# Minibinder design against the Paenibacillus polymyxa SDR family oxidoreductase

Target sequence: MSWAFKSRFIFTCKKLSHILCEEGRIINISSVAALTGGSFGPHYGASKAGLIGLTKSSARELAKYNISVNVIAPGPIASEMTDSLNDAVMKGIIGNTPLGRLGKKSEVGELVLQLANPKIGYLTGQTIVMDGDAICNNHIRFLLYTTSFYM

Starting binder: PNYSVPAEMYLETPEDAERMKERLRETLKEMLDEIEERAKSESPEEAAALRLQGKELKLDVEIMLEVLDIWMRKNQ

Folding the sequences together gives this model.
Amino acid sequence: MSWAFKSRFIFTCKKLSHILCEEGRIINISSVAALTGGSFGPHYGASKAGLIGLTKSSARELAKYNISVNVIAPGPIASEMTDSLNDAVMKGIIGNTPLGRLGKKSEVGELVLQLANPKIGYLTGQTIVMDGDAICNNHIRFLLYTTSFYM
Amino acid sequence: PNYSVPAEMYLETPEDAERMKERLRETLKEMLDEIEERAKSESPEEAAALRLQGKELKLDVEIMLEVLDIWMRKNQ
């Protein structure tokens, strides 16, 4: 294998494994930075946003093979990346996260396995945010104005 | 450059998962070593960007290792 790296996606799940149905699954890992800009610069945010676009396009092209393609957009995950943030930035992140903590790598891993479930193949082309409610704006409805429709 | 780490999850047995984990660790080490060697010969701005990419790669591989660990526990 030639040495290559893409800074934004690492794993796909292919068909014909114990944790996948015969049709296979592709699960990309993005970031909430793709949605908000984040704190790691424009190249990081753009790269992670590219995975969302790739997910949508791939899902459309691979549907004829019964391959579902989704992307997880985690919020801040406990890792070497978050360990390198200064204390003030970290306190801001935790303070803006209603669950009051960083996510765990194992929580993302569990979601990957759930998305690989052969019984939910109708879930495709989607961006699934997993961020402890950090980027939700539900509180804006109480402070500014409330609309009565919900999804 | 369009580079990728092989990330296919094709698992039949716990032994398959363990072999995958070892391969992932070896690949990560090789890529991180290459990133650091390149960073030494770049401007401070380019070196910082490369090292950030290394941290992103490490997180992605660590998530894949978690997936394999969880799968093995559920298949024992």

All structures and binding outcomes described here are computed predictions, not measurements.

## Strand 1 and the length of helix 2

Round 1 tries A7M + I70D, which underperforms the starting baseline in silico. On the binder's strand 1, Ala7 packs against target Ile10 and makes a backbone hydrogen bond to Thr12, whereas Met7 only grazes Ile10. On helix 2, Ile70 covers target Gly109, Glu110 and Leu113. Asp70 still meets Leu113 but puts a negative charge beside Glu110, a likely source of repulsion. The pose also shifts.

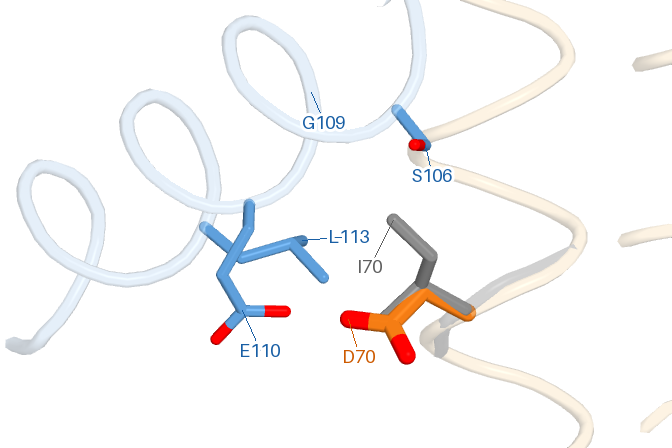
I70D near target Gly109, Glu110 and Leu113, with the old side chain gray, the new one orange and target residues blue. In every panel, a dashed line is a polar contact in that particular model; the text follows the consensus of the predictions, so the two can differ.

In round 2, V61Q + E66L is predicted to bind more weakly. Binder position 61 makes no lasting contact in either form, while Leu66 keeps glutamate's contact with target Lys105 but loses Ser106. The binder moves, and its strand gives up backbone bonds to target Lys6 and Thr12.

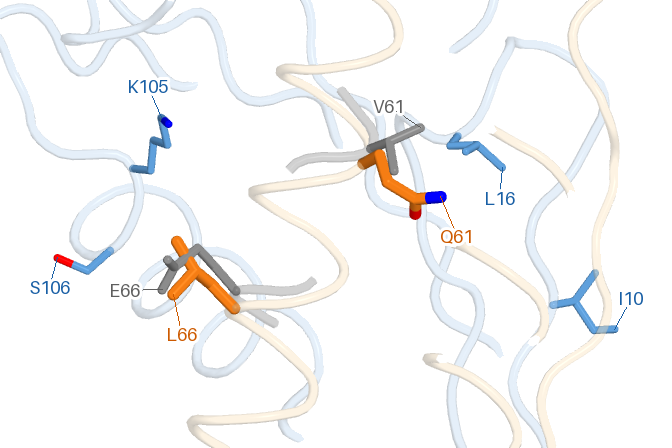
E66L and V61Q with target Ile10, Leu16, Lys105 and Ser106.

Round 3, E12P + E30N, performs about level with the baseline in silico. Binder Glu12 only brushes target Leu16, and neither Pro12 nor either residue at position 30 engages the target steadily. These sites appear peripheral, although the pose changes.

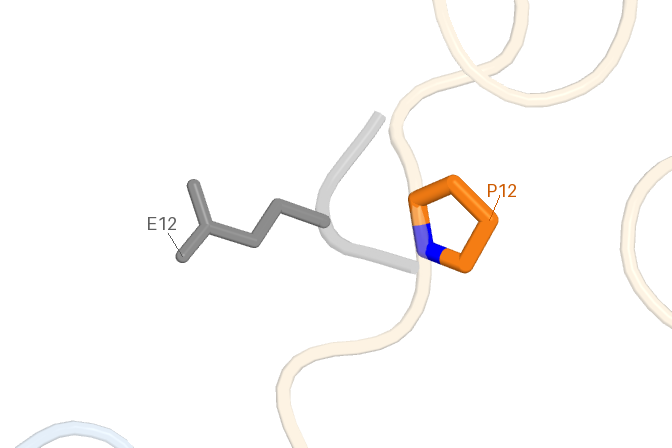
E12P, with the old binder laid onto the new pose and no target residue close enough to draw.

With P6E + K55L, round 4 is predicted to bind more tightly and becomes the baseline. Glu6 lies against target Arg8 and Ile10, where proline hardly reached Ile10. Leu55 adds target Glu80 to lysine's contact with Met81. The strand pairing shifts, with binder Val5 and Ala7 now bonding to the backbone of target Lys6 and Arg8. Removing proline may ease strand formation, and leucine may suit the nonpolar methionine, but their effects cannot be separated.

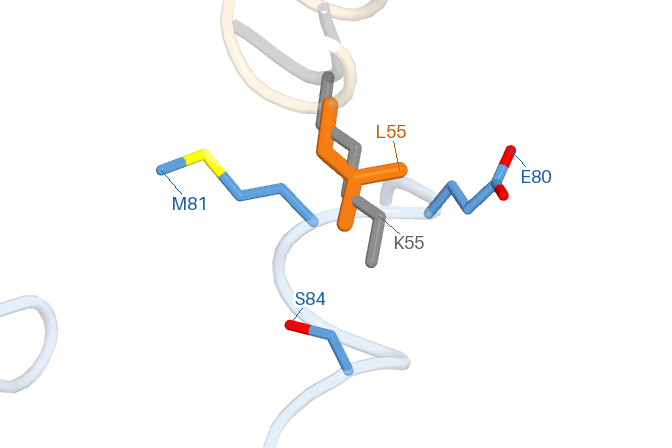
K55L beside target Glu80, Met81 and Ser84.

Round 5, L11N + E62A + I63T, underperforms by a wide margin in silico. Ala62 loses the salt bridge to target Lys105. Ile63 touches target Phe9, Lys105 and Val108, but the smaller, polar threonine retains only Val108. Asn11 adds just a faint contact with target Lys14, and the pose moves. Losing a charge pair and nonpolar packing together plausibly explains the drop.

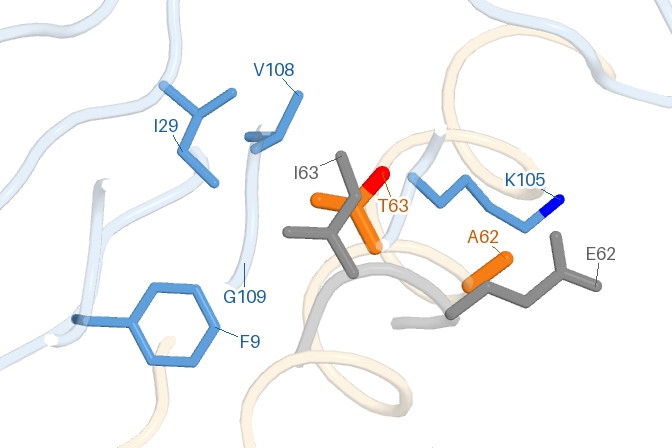
I63T and E62A with target Phe9, Ile29, Lys105 and Val108.

In round 6, S4G + E56G + K74R outperforms the baseline in silico and is carried forward. Gly4 loosens the contact with target Lys6. Gly56 gives up a salt bridge to target Lys48 and most of the packing on Tyr44 and Met81, while Arg74 preserves the bridge to target Glu110. Binder Met64 gains target Ser7, but the contacts do not explain the improvement.

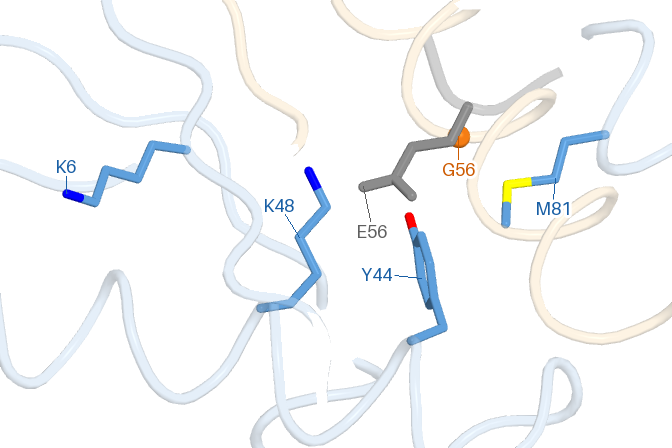
E56G near target Tyr44, Lys48 and Met81.

## Around target Phe9, Phe11 and Met81

Round 7 brings M9I + V67A, which is predicted to bind more tightly and becomes the baseline. Ile9 keeps methionine's contacts with target Phe9 and Phe11 and its backbone bonds to Ile10 and Thr12. Ala67 leaves target Phe9 but stays against Gly109, Val112 and Leu113. Elsewhere, binder Tyr3 regains its backbone bond to target Lys6, and binder Ile35 and Gln53 pick up target Phe5 and His43. Beta-branched isoleucine may favor the strand, and alanine may let the helix settle better.

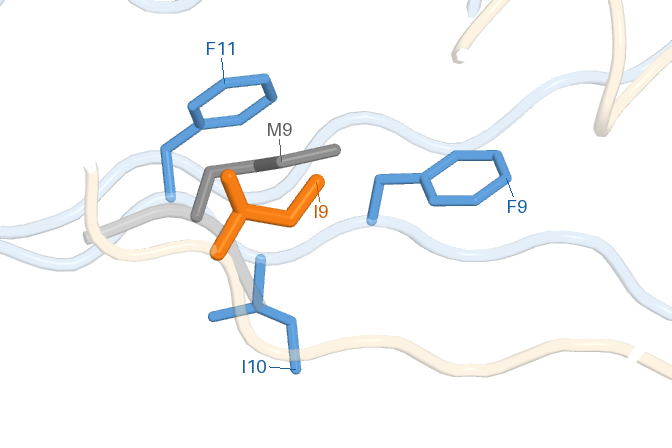
M9I against target Phe9, Ile10 and Phe11.

Round 8, E6S + I9M + R74K, underperforms in silico. Ser6 lacks glutamate's salt bridge to target Lys6 and its contact with Ile10. Met9 and Lys74 keep their positions' partners, but binder Met64 trades target Phe11 and Val112 for Ser7 and Arg8. Either the lost bridge or the lost nonpolar packing could be responsible.

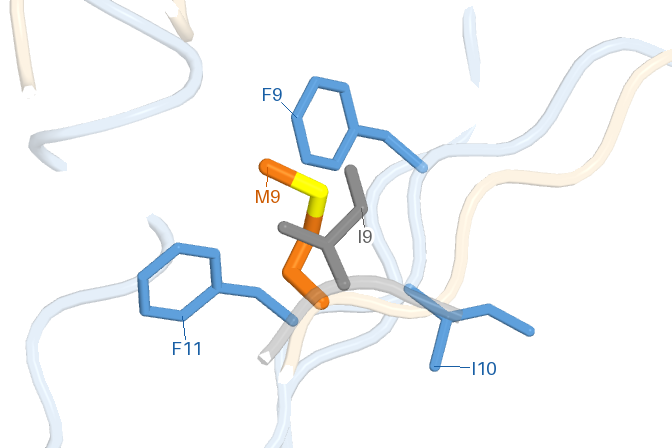
I9M against target Phe9, Ile10 and Phe11.

In round 9, E8P + Y10N + L52M leaves predicted binding about the same. Pro8 only skims target Ile10, and Asn10 loses most of tyrosine's packing along target Thr12 to Lys15. Met52 meets target Phe40 and Met81 as leucine does. Binder Ile9 gains packing on target Ile10, which may offset the losses.

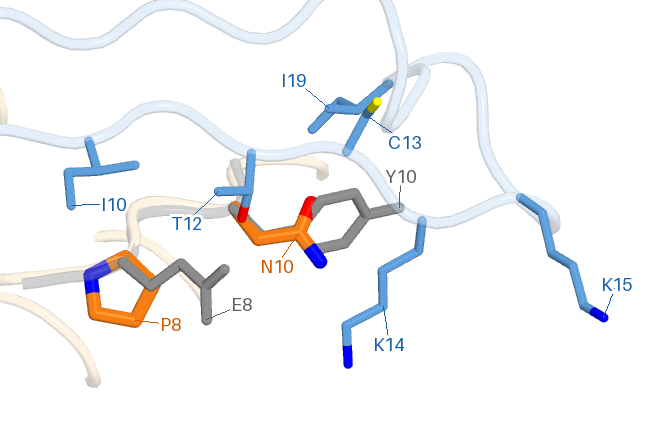
Y10N and E8P with target Ile10 and Thr12 to Lys15.

Round 10, G4S + L55A, is predicted to bind more weakly. Ser4 restores packing on target Lys6, but Ala55 reaches only target Met81, where leucine also spans Glu80. Binder Gln53 and Met64 lose target His43 and Val112, respectively. Alanine may be too short here, though neither edit is tested alone.

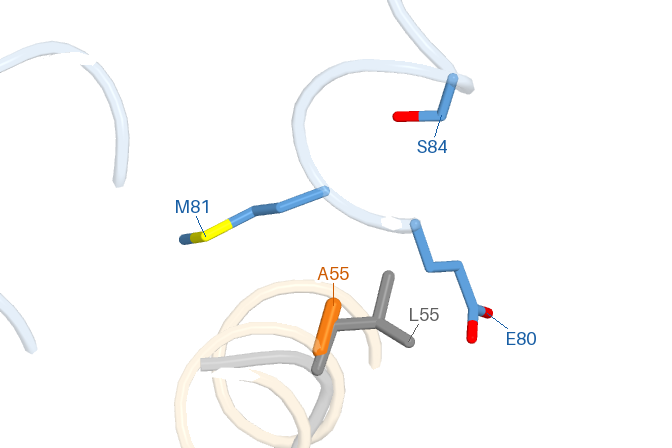
L55A beside target Glu80, Met81 and Ser84.

L11E + M64A underperforms in silico in round 11. Leu11 rests on target Phe11, while Glu11 finds no stable partner. Met64 spans target Phe9, Phe11 and Val112, of which alanine keeps only Phe9. Both edits uncover the same hydrophobic patch, which is the likely cost.

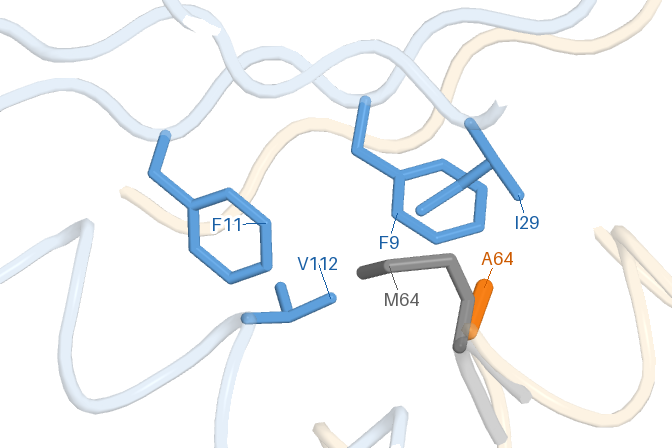
M64A with target Phe9, Phe11, Ile29 and Val112.

Round 12 tests Y10M + A67V, and the design is predicted to bind more weakly. Met10 retains only target Thr12 from the stretch that tyrosine covers. Val67 adds target Phe9 and Phe11, yet binder Met64 loses Phe11 and binder Tyr3 its bond to target Lys6. Crowding by valine would fit round 7 too, but the missing tyrosine may contribute.

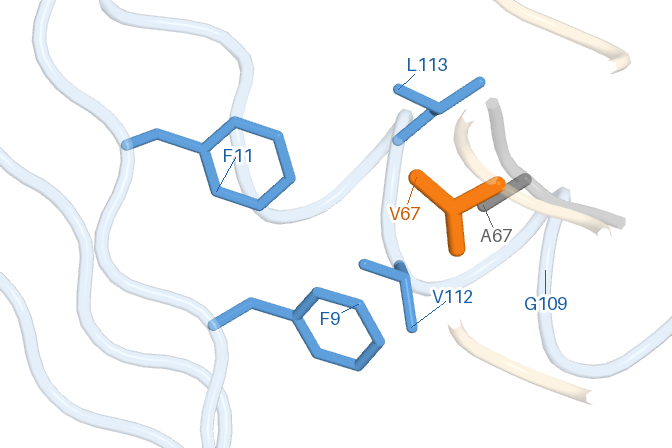
A67V among target Phe9, Phe11, Gly109, Val112 and Leu113.

Round 13, E42N + L55I, roughly matches the baseline in silico. Binder position 42 lies in a loop with no persistent target contact. Ile55 reaches both target Glu80 and Met81, suggesting that either bulky aliphatic residue serves.

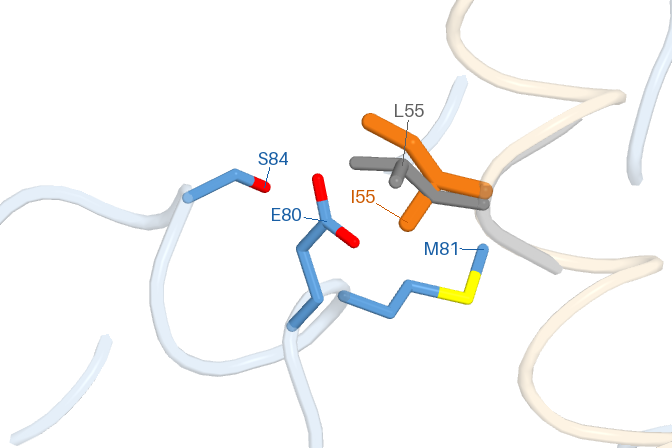
L55I beside target Glu80, Met81 and Ser84.

In round 14, Y10N + L52M makes little difference to predicted binding. Asn10 lightly touches the target loop from Thr12 to Lys15, and Met52 holds target Phe40 and Met81. This is round 9 without E8P, so that proline appears to matter little.

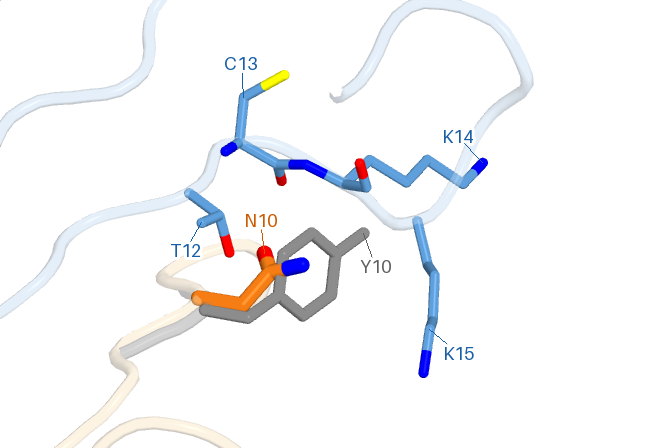
Y10N along target Thr12, Cys13, Lys14 and Lys15.

## The target's Lys105 helix and the interface edges

Round 15, I63L + A67Q, is predicted to bind far more weakly. In the baseline, Ile63 sits against target Ile29, Lys105 and Val108, and Ala67 against target Gly109, Val112 and Leu113. The edited binder cannot be placed reliably, so its contacts are unknown. A long, polar glutamine may not fit where alanine does, and leucine's different branching could also hurt.

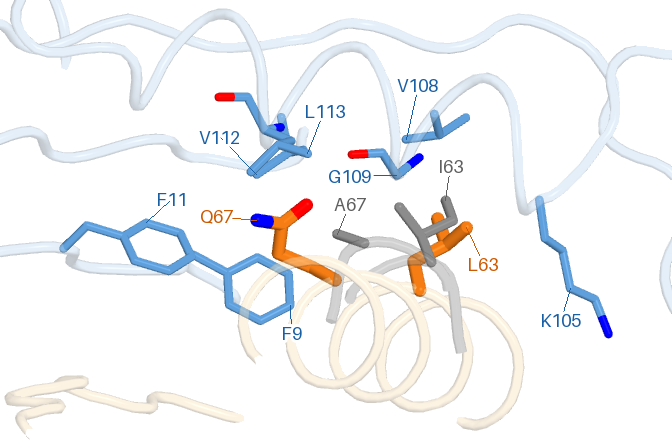
A67Q and I63L with target Lys105, Val108, Gly109, Val112 and Leu113.

N2I + E62D is on a par with the baseline in silico in round 16. Ile2 leans on target Lys6, where asparagine only grazed Ala4. Asp62 keeps the salt bridge to target Lys105, so charge seems to matter more than length there.

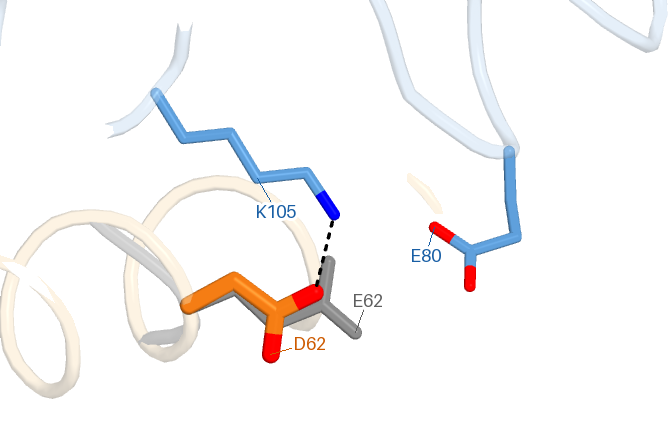
E62D with target Glu80 and Lys105.

Round 17, L24P + I63Q, underperforms in silico. Gln63 keeps target Lys105 and Val108 but loses Ile29, and binder Ala67 parts from target Leu113. Pro24 loses a faint contact with target Phe9. A polar residue probably suits position 63 poorly, though proline may also disrupt the binder's helix 1.

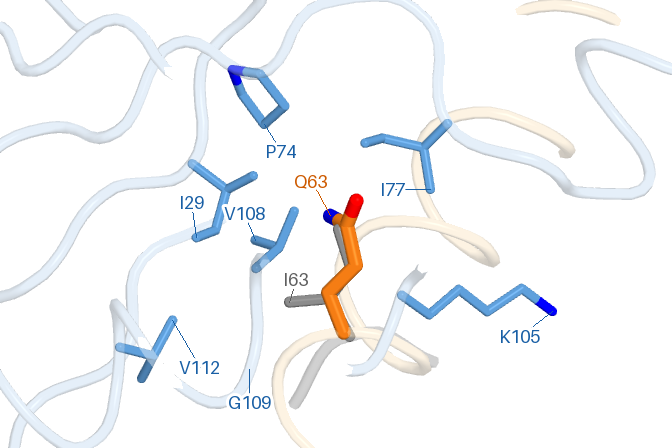
I63Q among target Ile29, Ile77, Lys105 and Val108.

In round 18, L52M + E66A is predicted to bind about as tightly as the baseline. Met52 again preserves the contacts with target Phe40 and Met81. Ala66 keeps target Ser106 but releases Lys105, a contact that looks dispensable.

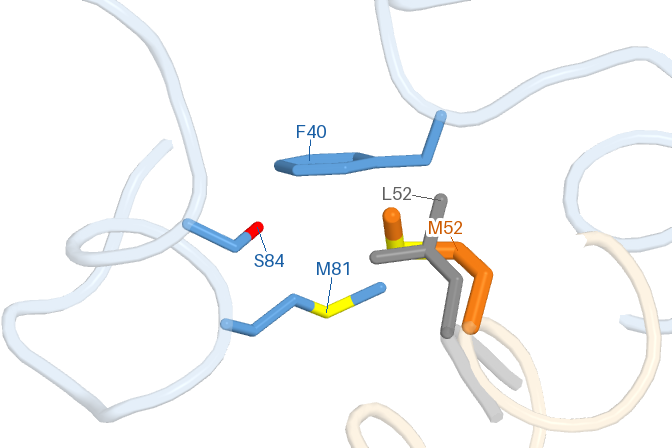
L52M near target Phe40, Met81 and Ser84.

Round 19, N2W + E8V, shows no clear change in silico. Trp2 packs against target Ala4 and Lys6, and Val8 adds target Thr12 to the existing Ile10 contact, while binder Ile63 loses target Ile29. The extra contact along the strand brings no evident net benefit.

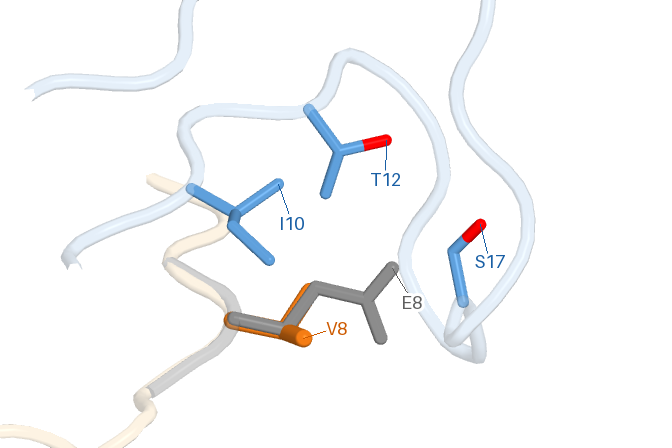
E8V with target Ile10, Thr12 and Ser17.

## The whole interface

The best design is the round 7 baseline, carrying S4G + P6E + M9I + K55L + E56G + V67A + K74R. It is predicted to bind far more tightly than the start, with a confidently modelled interface.

Final binder: PNYGVEAEIYLETPEDAERMKERLRETLKEMLDEIEERAKSESPEEAAALRLQGLGLKLDVEIMLEALDIWMRRNQ

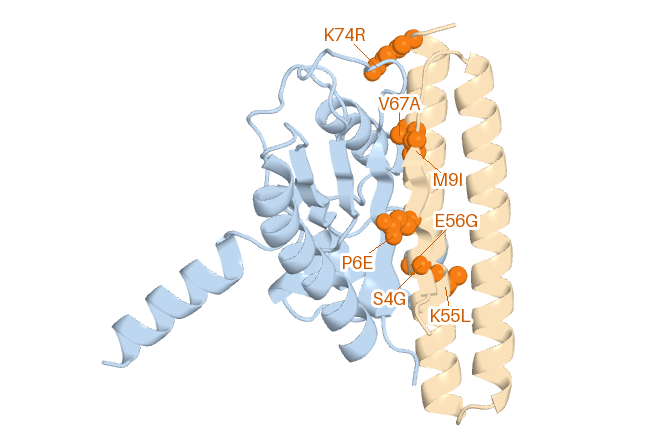
The final complex, with the target pale blue, the binder pale orange and side chains that differ from the start as orange spheres.

The predictions favor a binder strand whose residues 3, 5, 7 and 9 pair with the target backbone from Ala4 to Thr12. Its preferred side chains are Glu6, near target Lys6 and Arg8, and Ile9, which joins binder Leu11 and Met64 in covering the target's Phe9 and Phe11 patch.

On helix 2, they favor leucine or isoleucine at 55 against target Met81, isoleucine at 63 against target Ile29 and Val108, and a small residue at 67 facing target Gly109. An acid at 62 pairs with target Lys105, and a base at 74 with target Glu110. Binder Lys58 and Asp60, never edited, add salt bridges to target Glu80 and Lys48. Binder positions 2, 8 and 52 tolerate the substitutions tried.

The predictions disfavor polar residues at 63, bulk at 67, alanine at 55 or 64, and acids at 11 or 70. Because every round combines edits, these preferences for single positions remain inferences.